A binder at this site had to handle grease and charge together. The target, a DUF2087 domain-containing protein from Spirochaetota, presented a helical stretch in which leucines and an isoleucine sat among a glutamate and lysines, with a short loop alongside. Hydrophobic side chains gain from being covered, but charged groups pay for losing their water unless they get a polar partner in return.

Target sequence: MTFMENVENLKTIVNSDGIIIRWPKKKEEKRAVLEYLITKFEKGCKYSELEVNLIIKKWHSFGDHSLLRRELYDAFLMDRSPDCSEYWVHETE

Starting nanobody (VHH): EVQLLESGGGLVQAGDSLRLSCAASGRTDSIKLTGWFRQAPGKEREFVAAIFLKVGITYYADSVKGRFTISRDNAKNTVYLQMNSLKPEDTAIYYCAASTHLSTEPNFGPDEFNYWGQGTQVTVSS

Folding the sequences together gives this model.
Amino acid sequence: MTFMENVENLKTIVNSDGIIIRWPKKKEEKRAVLEYLITKFEKGCKYSELEVNLIIKKWHSFGDHSLLRRELYDAFLMDRSPDCSEYWVHETE
Amino acid sequence: EVQLLESGGGLVQAGDSLRLSCAASGRTDSIKLTGWFRQAPGKEREFVAAIFLKVGITYYADSVKGRFTISRDNAKNTVYLQMNSLKPEDTAIYYCAASTHLSTEPNFGPDEFNYWGQGTQVTVSS
Repeated sequence: MTFMENVENLKTIVNSDGIIIRWPKKKEEKRAVLEYLITKFEKGCKYSELEVNLIIKKWHSFGDHSLLRRELYDAFLMDRSPDCSEYWVHETE
Repeated sequence: EVQLLESGGGLVQAGDSLRLSCAASGRTDSIKLTGWFRQAPGKEREFVAAIFLKVGITYYADSVKGRFTISRDNAKNTVYLQMNSLKPEDTAIYYCAASTHLSTEPNFGPDEFNYWGQGTQVTVSS
């Protein structure tokens, strides 16, 4: 099941250029935004915090990459090393 | 000790396409950001496009958005600039530039790039 197949409501949150333009209030919408955002990261790749920030800054316009980075981690979509020197897409398998 | 070599410049007609290549050699693993600048006669060197090599994030000057595409082939240590719908205003020497520093707040000024190629001429006739 893909992000695009499930999310009619996200048309007001993600613009036609694919940019996240606001952080929604509803829990289900927050999850959908984060599931969309994690698709911008390559599985099996290790990122520094700066590299994560670059990607998040590209794909949202409301100026809060720190919020989105924390939300990805808290949602178990992104993992990090204990010292936060490396980040990677969470692998369930 | 990074060397950059541009190629692919030439004389074309308005509306034509060209593809520039920037081949990097030396300590290419140190390169974080590669960009293209251009300089027309009597003008300052201006930013055209840049790509963060690892994450693939791209940036473009407004004057080239929708017409130019920057891309990379990390296996070949090469960055490309595909230039479509060329205009006489695009006539310039095009320089490849590389930075070994990563910033999340880049301004894409020439001072952010510590290695430069010698340039390749692009001439677009009307």

Numbering runs sequentially along each chain, with no antibody scheme applied. All the structures and binding effects described here were computed, and none was measured.

At the start, the nanobody's CDR2 set F52 against target L54, V55 against target Y47, E51 and I55, and I57 against target I55 and K58. Binder K54 formed a salt bridge with target E51 and a hydrogen bond to the backbone of target K46, while binder T58 made a backbone hydrogen bond to target K58. From CDR3, L102 lay against target L54, T104 touched target L50 and hydrogen-bonded to target K57, and E105 paired with that same lysine.

Every substitution below was made in the nanobody and judged against the working design, meaning the best sequence up to that point.

T58W, in CDR2, was predicted to boost binding. The threonine had offered target K58 only a backbone hydrogen bond, and the tryptophan kept it while also packing against the lysine. A lysine carries a long hydrocarbon stem beneath its charge, so a broad indole ring was plausibly a good surface for it to rest on. W58 became part of the working design.

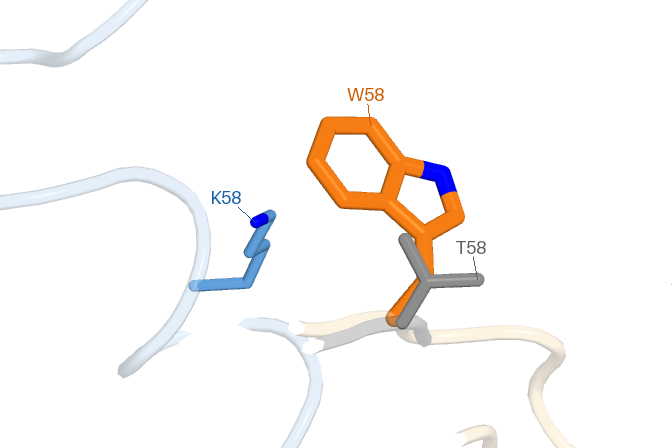
T58W beside target K58, with the old side chain in gray, the new one in orange and the target's residues in blue. These views use one predicted model apiece and draw its polar contacts as dashes; the description keeps to bonds found in a majority of the models.

W58Y was predicted to diminish binding. The backbone hydrogen bond to target K58 survived, but the tyrosine did not reproduce the packing. Being aromatic was apparently not enough, and the larger ring system of tryptophan may have been needed to reach the lysine. W58 stayed.

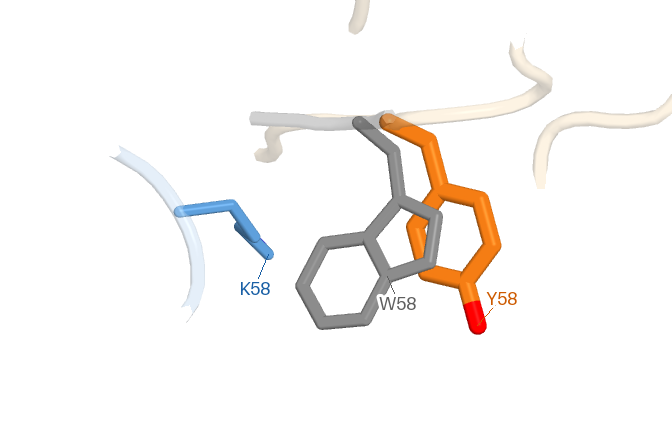
W58Y shown with target K58.

At the neighboring CDR2 position, Y59W was predicted to diminish binding sharply. Both the tyrosine and the tryptophan only grazed target K58. Elsewhere the contacts shifted: binder F52 picked up target E51, binder K54 reached target C45 and binder P106 met target L54, while binder V55 lost its packing on E51. The bulkier ring may have disturbed how the loop sat, though these changes did not clearly account for so large a loss.

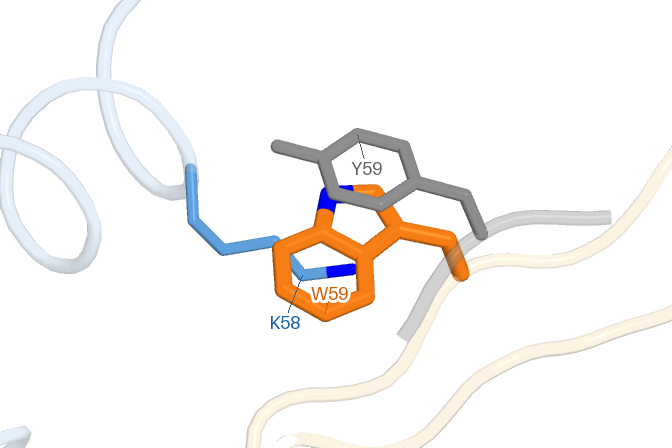
Y59W and target K58 in close-up.

Y59D was also predicted to diminish binding, though less severely. An acid near target K58 might have been expected to form a salt bridge, but the aspartate made no lasting contact with the target. Binder I57 and P106 both gained packing on target L54 without making up the difference. This suggested that the tyrosine contributed more than its light touch implied, and it was retained.

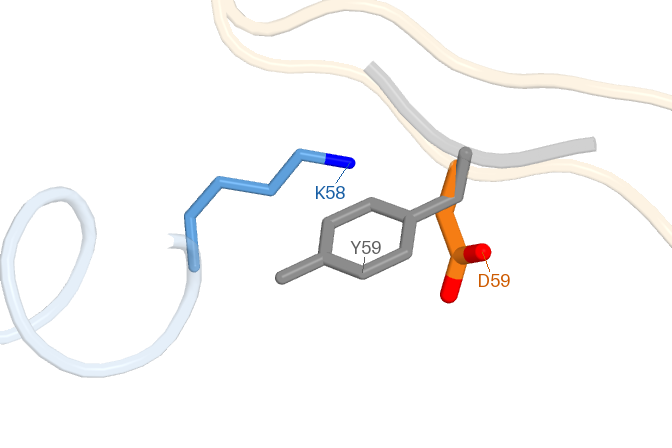
Y59D shown with target K58.

With W58D, the prediction was again diminished binding. The aspartate kept the backbone hydrogen bond and did form a salt bridge with target K58, at the expense of the tryptophan's packing. Exposed ion pairs often yield little because both partners were already well solvated. As with tyrosine here, giving up the indole seemed to cost more than the replacement returned.

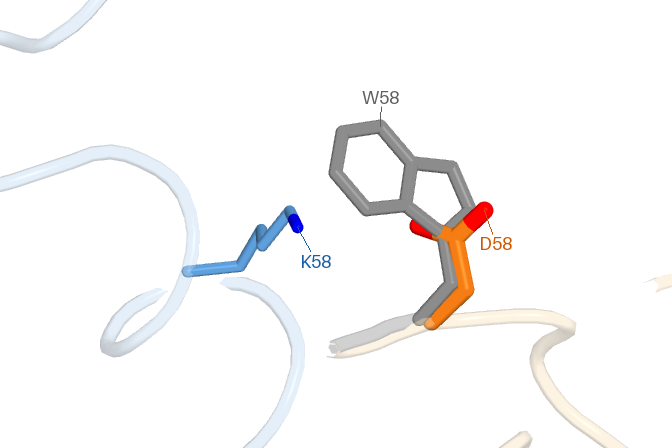
W58D next to target K58.

K54R, in CDR2, left predicted binding essentially unchanged. Arginine did everything the lysine had done, hydrogen-bonding to the backbone of target K46, packing on target E51 and forming the salt bridge with it. Either long, positively charged side chain appeared able to fill this role, and the working design kept the lysine.

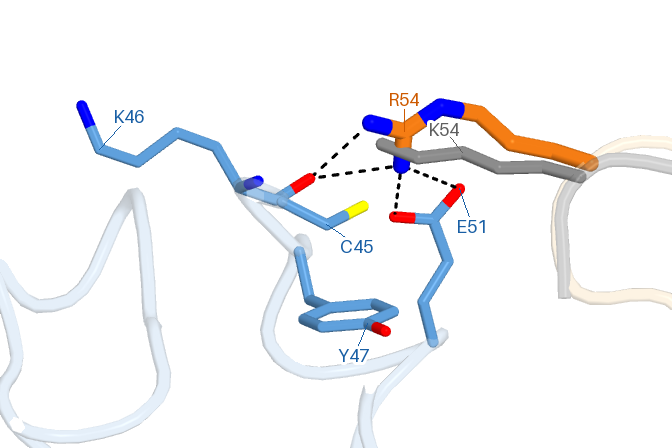
K54R with target C45, K46, Y47 and E51.

I57Y was predicted to diminish binding by a wide margin. The CDR2 isoleucine had been nestled against target I55 and K58, and with tyrosine in its place the complex could not be modelled with confidence. There were therefore no trustworthy new contacts to compare. One reasonable inference was that the spot suited a compact hydrocarbon and could not accommodate a long, rigid ring.

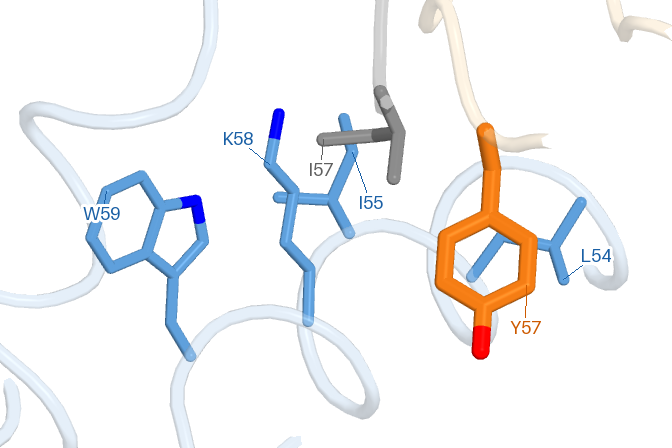
I57Y shown with target L54, I55, K58 and W59.

A large drop in binding was predicted for F52S. The phenylalanine in CDR2 had covered target L54, whereas the serine variant yielded no reliable binding geometry. Replacing a large nonpolar ring with a small hydroxyl-bearing side chain probably took away an important hydrophobic contact, so F52 remained.

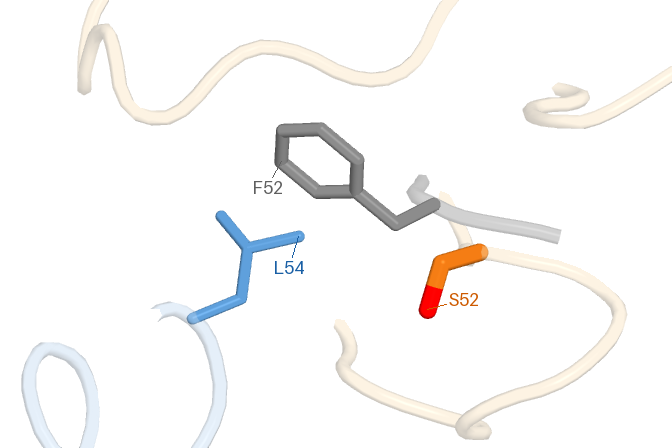
F52S shown with target L54.

In CDR3, S103T made no appreciable difference to predicted binding. Serine and threonine alike only brushed target L54, and although the adjacent binder T104 gained packing on target N53, no benefit followed. Position 103 seemed too peripheral for an extra methyl group to matter, and the serine stayed.

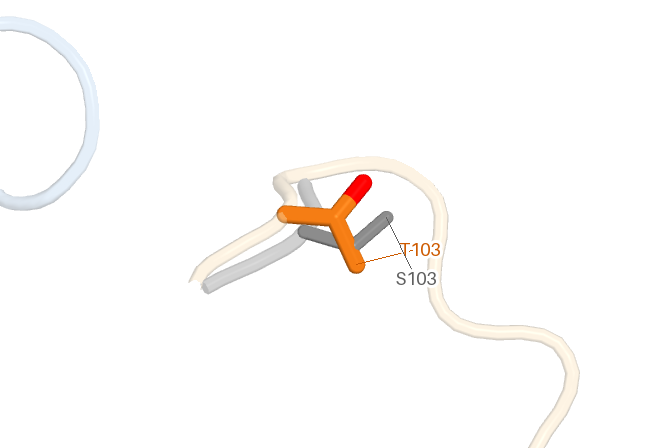
S103T, with no target residue near enough to be drawn.

Y59R was predicted to diminish binding substantially. The arginine grazed target L54 rather than K58, and the surrounding interface rearranged. Binder W58 lost both its backbone hydrogen bond and its packing on target K58, and binder L102 came off target L54. New contacts from binder K54 to target C45, binder I57 to target L54 and binder L102 to target E51 did not compensate.

Repulsion from the target's lysines may have played a part, but charge could not explain why tryptophan and aspartate had also fared poorly. A reading that fitted all three was that Y59 helped hold CDR2 in a suitable position.

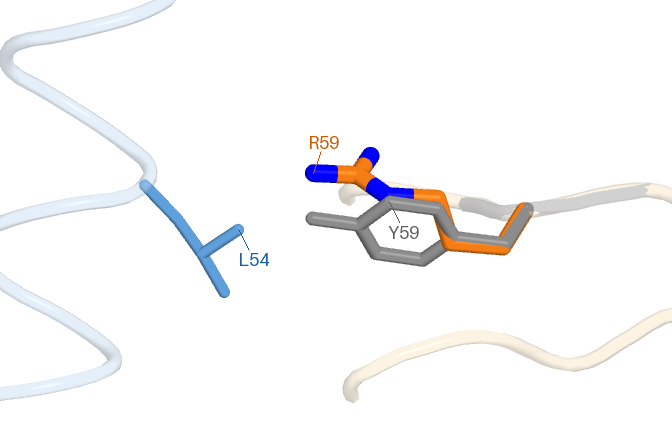
Y59R with target L54, the old binder laid onto the new pose.

For I57T, too, the models predicted greatly diminished binding. Threonine still packed against target I55 and K58, so the contacts alone did not explain the result. It shares isoleucine's branching but is shorter and carries a hydroxyl, which is costly to bury against hydrocarbon. Taken with the tyrosine result, this suggested that binder position 57 needed both the right size and a nonpolar surface.

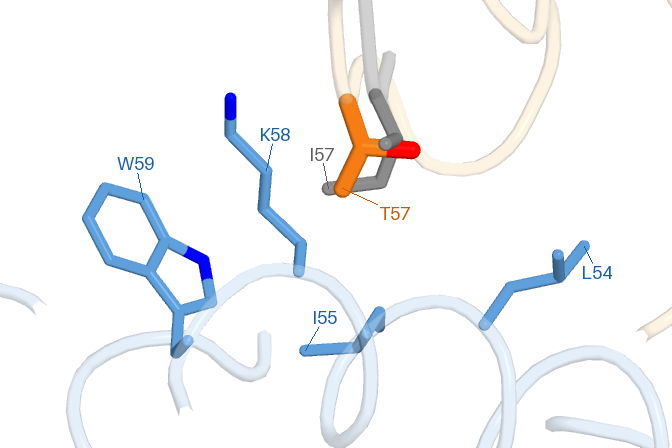
I57T among target L54, I55, K58 and W59.

F52A was predicted to diminish binding. Alanine could not keep up the ring's contact with target L54 and found no other steady partner. The penalty was milder than with serine, perhaps because a methyl group is at least nonpolar, but both variants pointed to the value of a large hydrophobic side chain here.

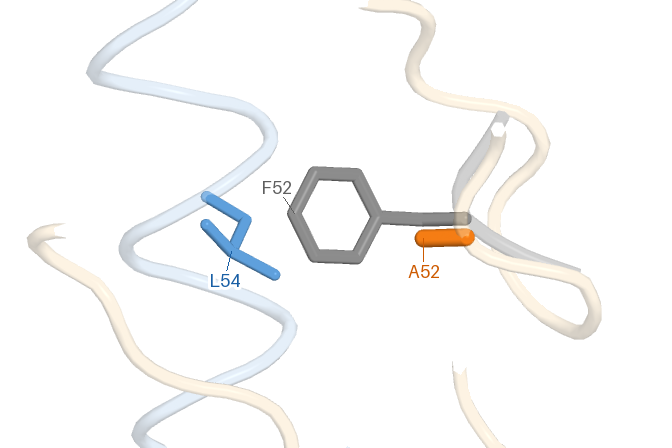
F52A shown with target L54.

Predicted binding held about level with S103R. The serine's faint contact with target L54 disappeared, the arginine settled on no target residue, and binder P106 gained packing on L54. That such a large, charged replacement was tolerated suggested that it could point into solvent. It was not carried forward.

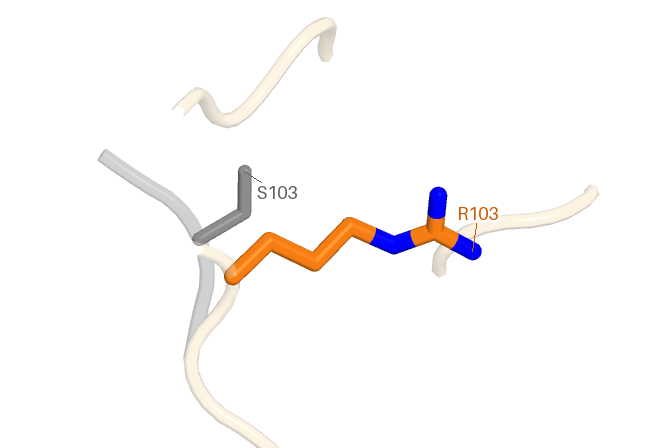
S103R, with no target residue within drawing range.

L102Y, also in CDR3, was predicted neither to boost nor to diminish binding noticeably. In the working design the leucine lay against target L50 and L54. Tyrosine kept those contacts and added both packing and a hydrogen bond with target E51. The new bond may simply have replaced one that the glutamate had made with water, which would explain why a richer set of contacts brought no gain. L102 stayed.

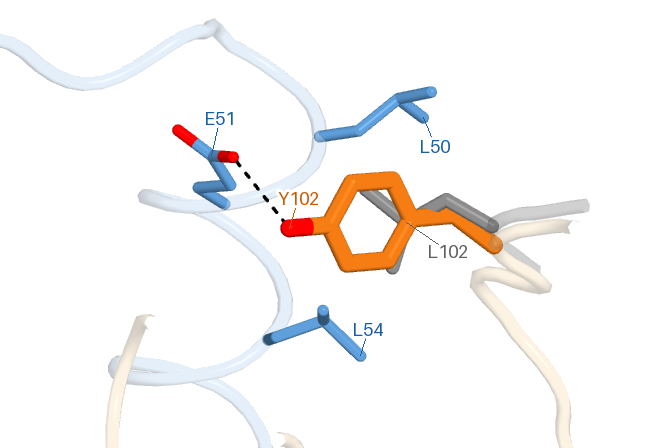
L102Y with target L50, E51 and L54.

V55I, in CDR2, was predicted to boost binding. The valine had packed on target Y47, E51 and I55, and the isoleucine preserved all of that while extending to target L54. Around it, binder I57 and P106 also came against target L54, and binder Y59 now packed on target K58. One additional carbon seemed to fill out the hydrophobic patch and let its neighbors settle more closely, without changing the residue's branched, nonpolar character. The working design now carried V55I along with T58W.

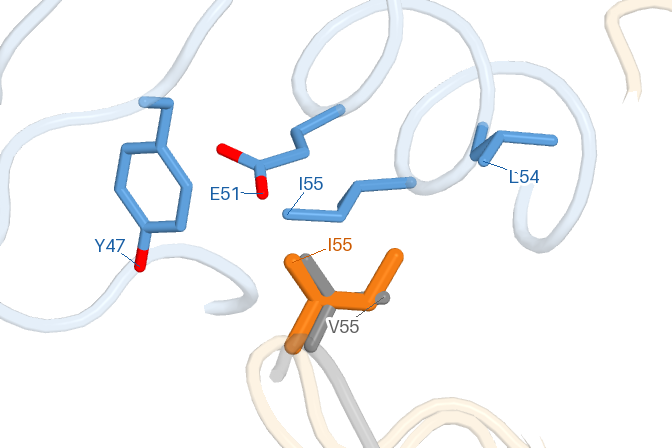
V55I with target Y47, E51, L54 and I55.

A boost in binding was predicted for T104E, in CDR3. In the working design the threonine packed on target L50 and made a backbone hydrogen bond to target K57. Glutamate retained both and added a salt bridge to K57, which binder E105 also engaged, while binder L102 gained packing on target E51. The likely advantage was that glutamate's methylene groups could stay against the leucine while its carboxylate reached the lysine. Unlike W58D, it gained an ion pair without surrendering packing, and it was kept.

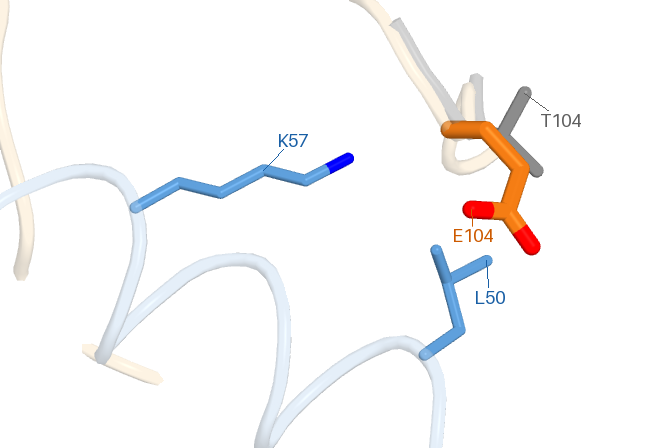
T104E with target L50 and K57.

The best design overall combined V55I, T58W and T104E. It was predicted to bind far better than the starting nanobody, and its interface was modelled with confidence.

Final sequence: EVQLLESGGGLVQAGDSLRLSCAASGRTDSIKLTGWFRQAPGKEREFVAAIFLKIGIWYYADSVKGRFTISRDNAKNTVYLQMNSLKPEDTAIYYCAASTHLSEEPNFGPDEFNYWGQGTQVTVSS

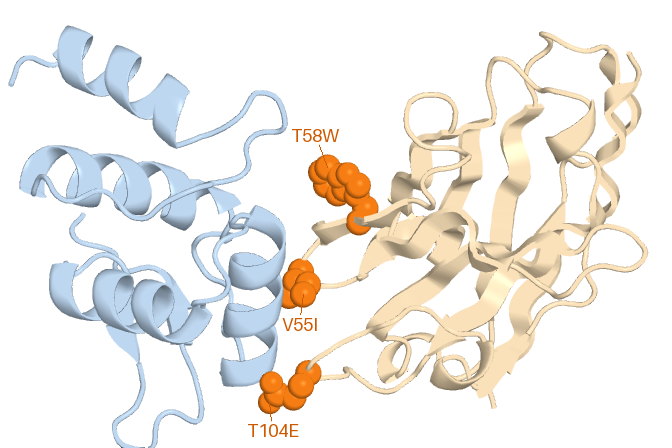
The final complex, with the target in pale blue, the binder in pale orange and the side chains that differ from the start as orange spheres.

Taken together, the predictions favored a close nonpolar fit over target L50, L54 and I55. On the binder, that meant a large hydrophobic ring at position 52, isoleucine at 55 and 57, and leucine or tyrosine at 102, with P106 also resting on target L54. Near target K58 they favored tyrosine at binder position 59 and tryptophan at 58, although the final model showed only the tryptophan's backbone hydrogen bond, leaving its packing a tentative explanation.

Around that patch, the models favored complementary charges on long side chains: lysine or arginine at binder position 54 for target E51 and the K46 backbone, and glutamates at binder positions 104 and 105 for target K57. Binder position 103 tolerated both replacements tried. The changes to avoid, by these predictions, were shrinking F52, putting a bulky or polar residue at 57, replacing Y59, and trading W58 for a smaller ring or a salt bridge.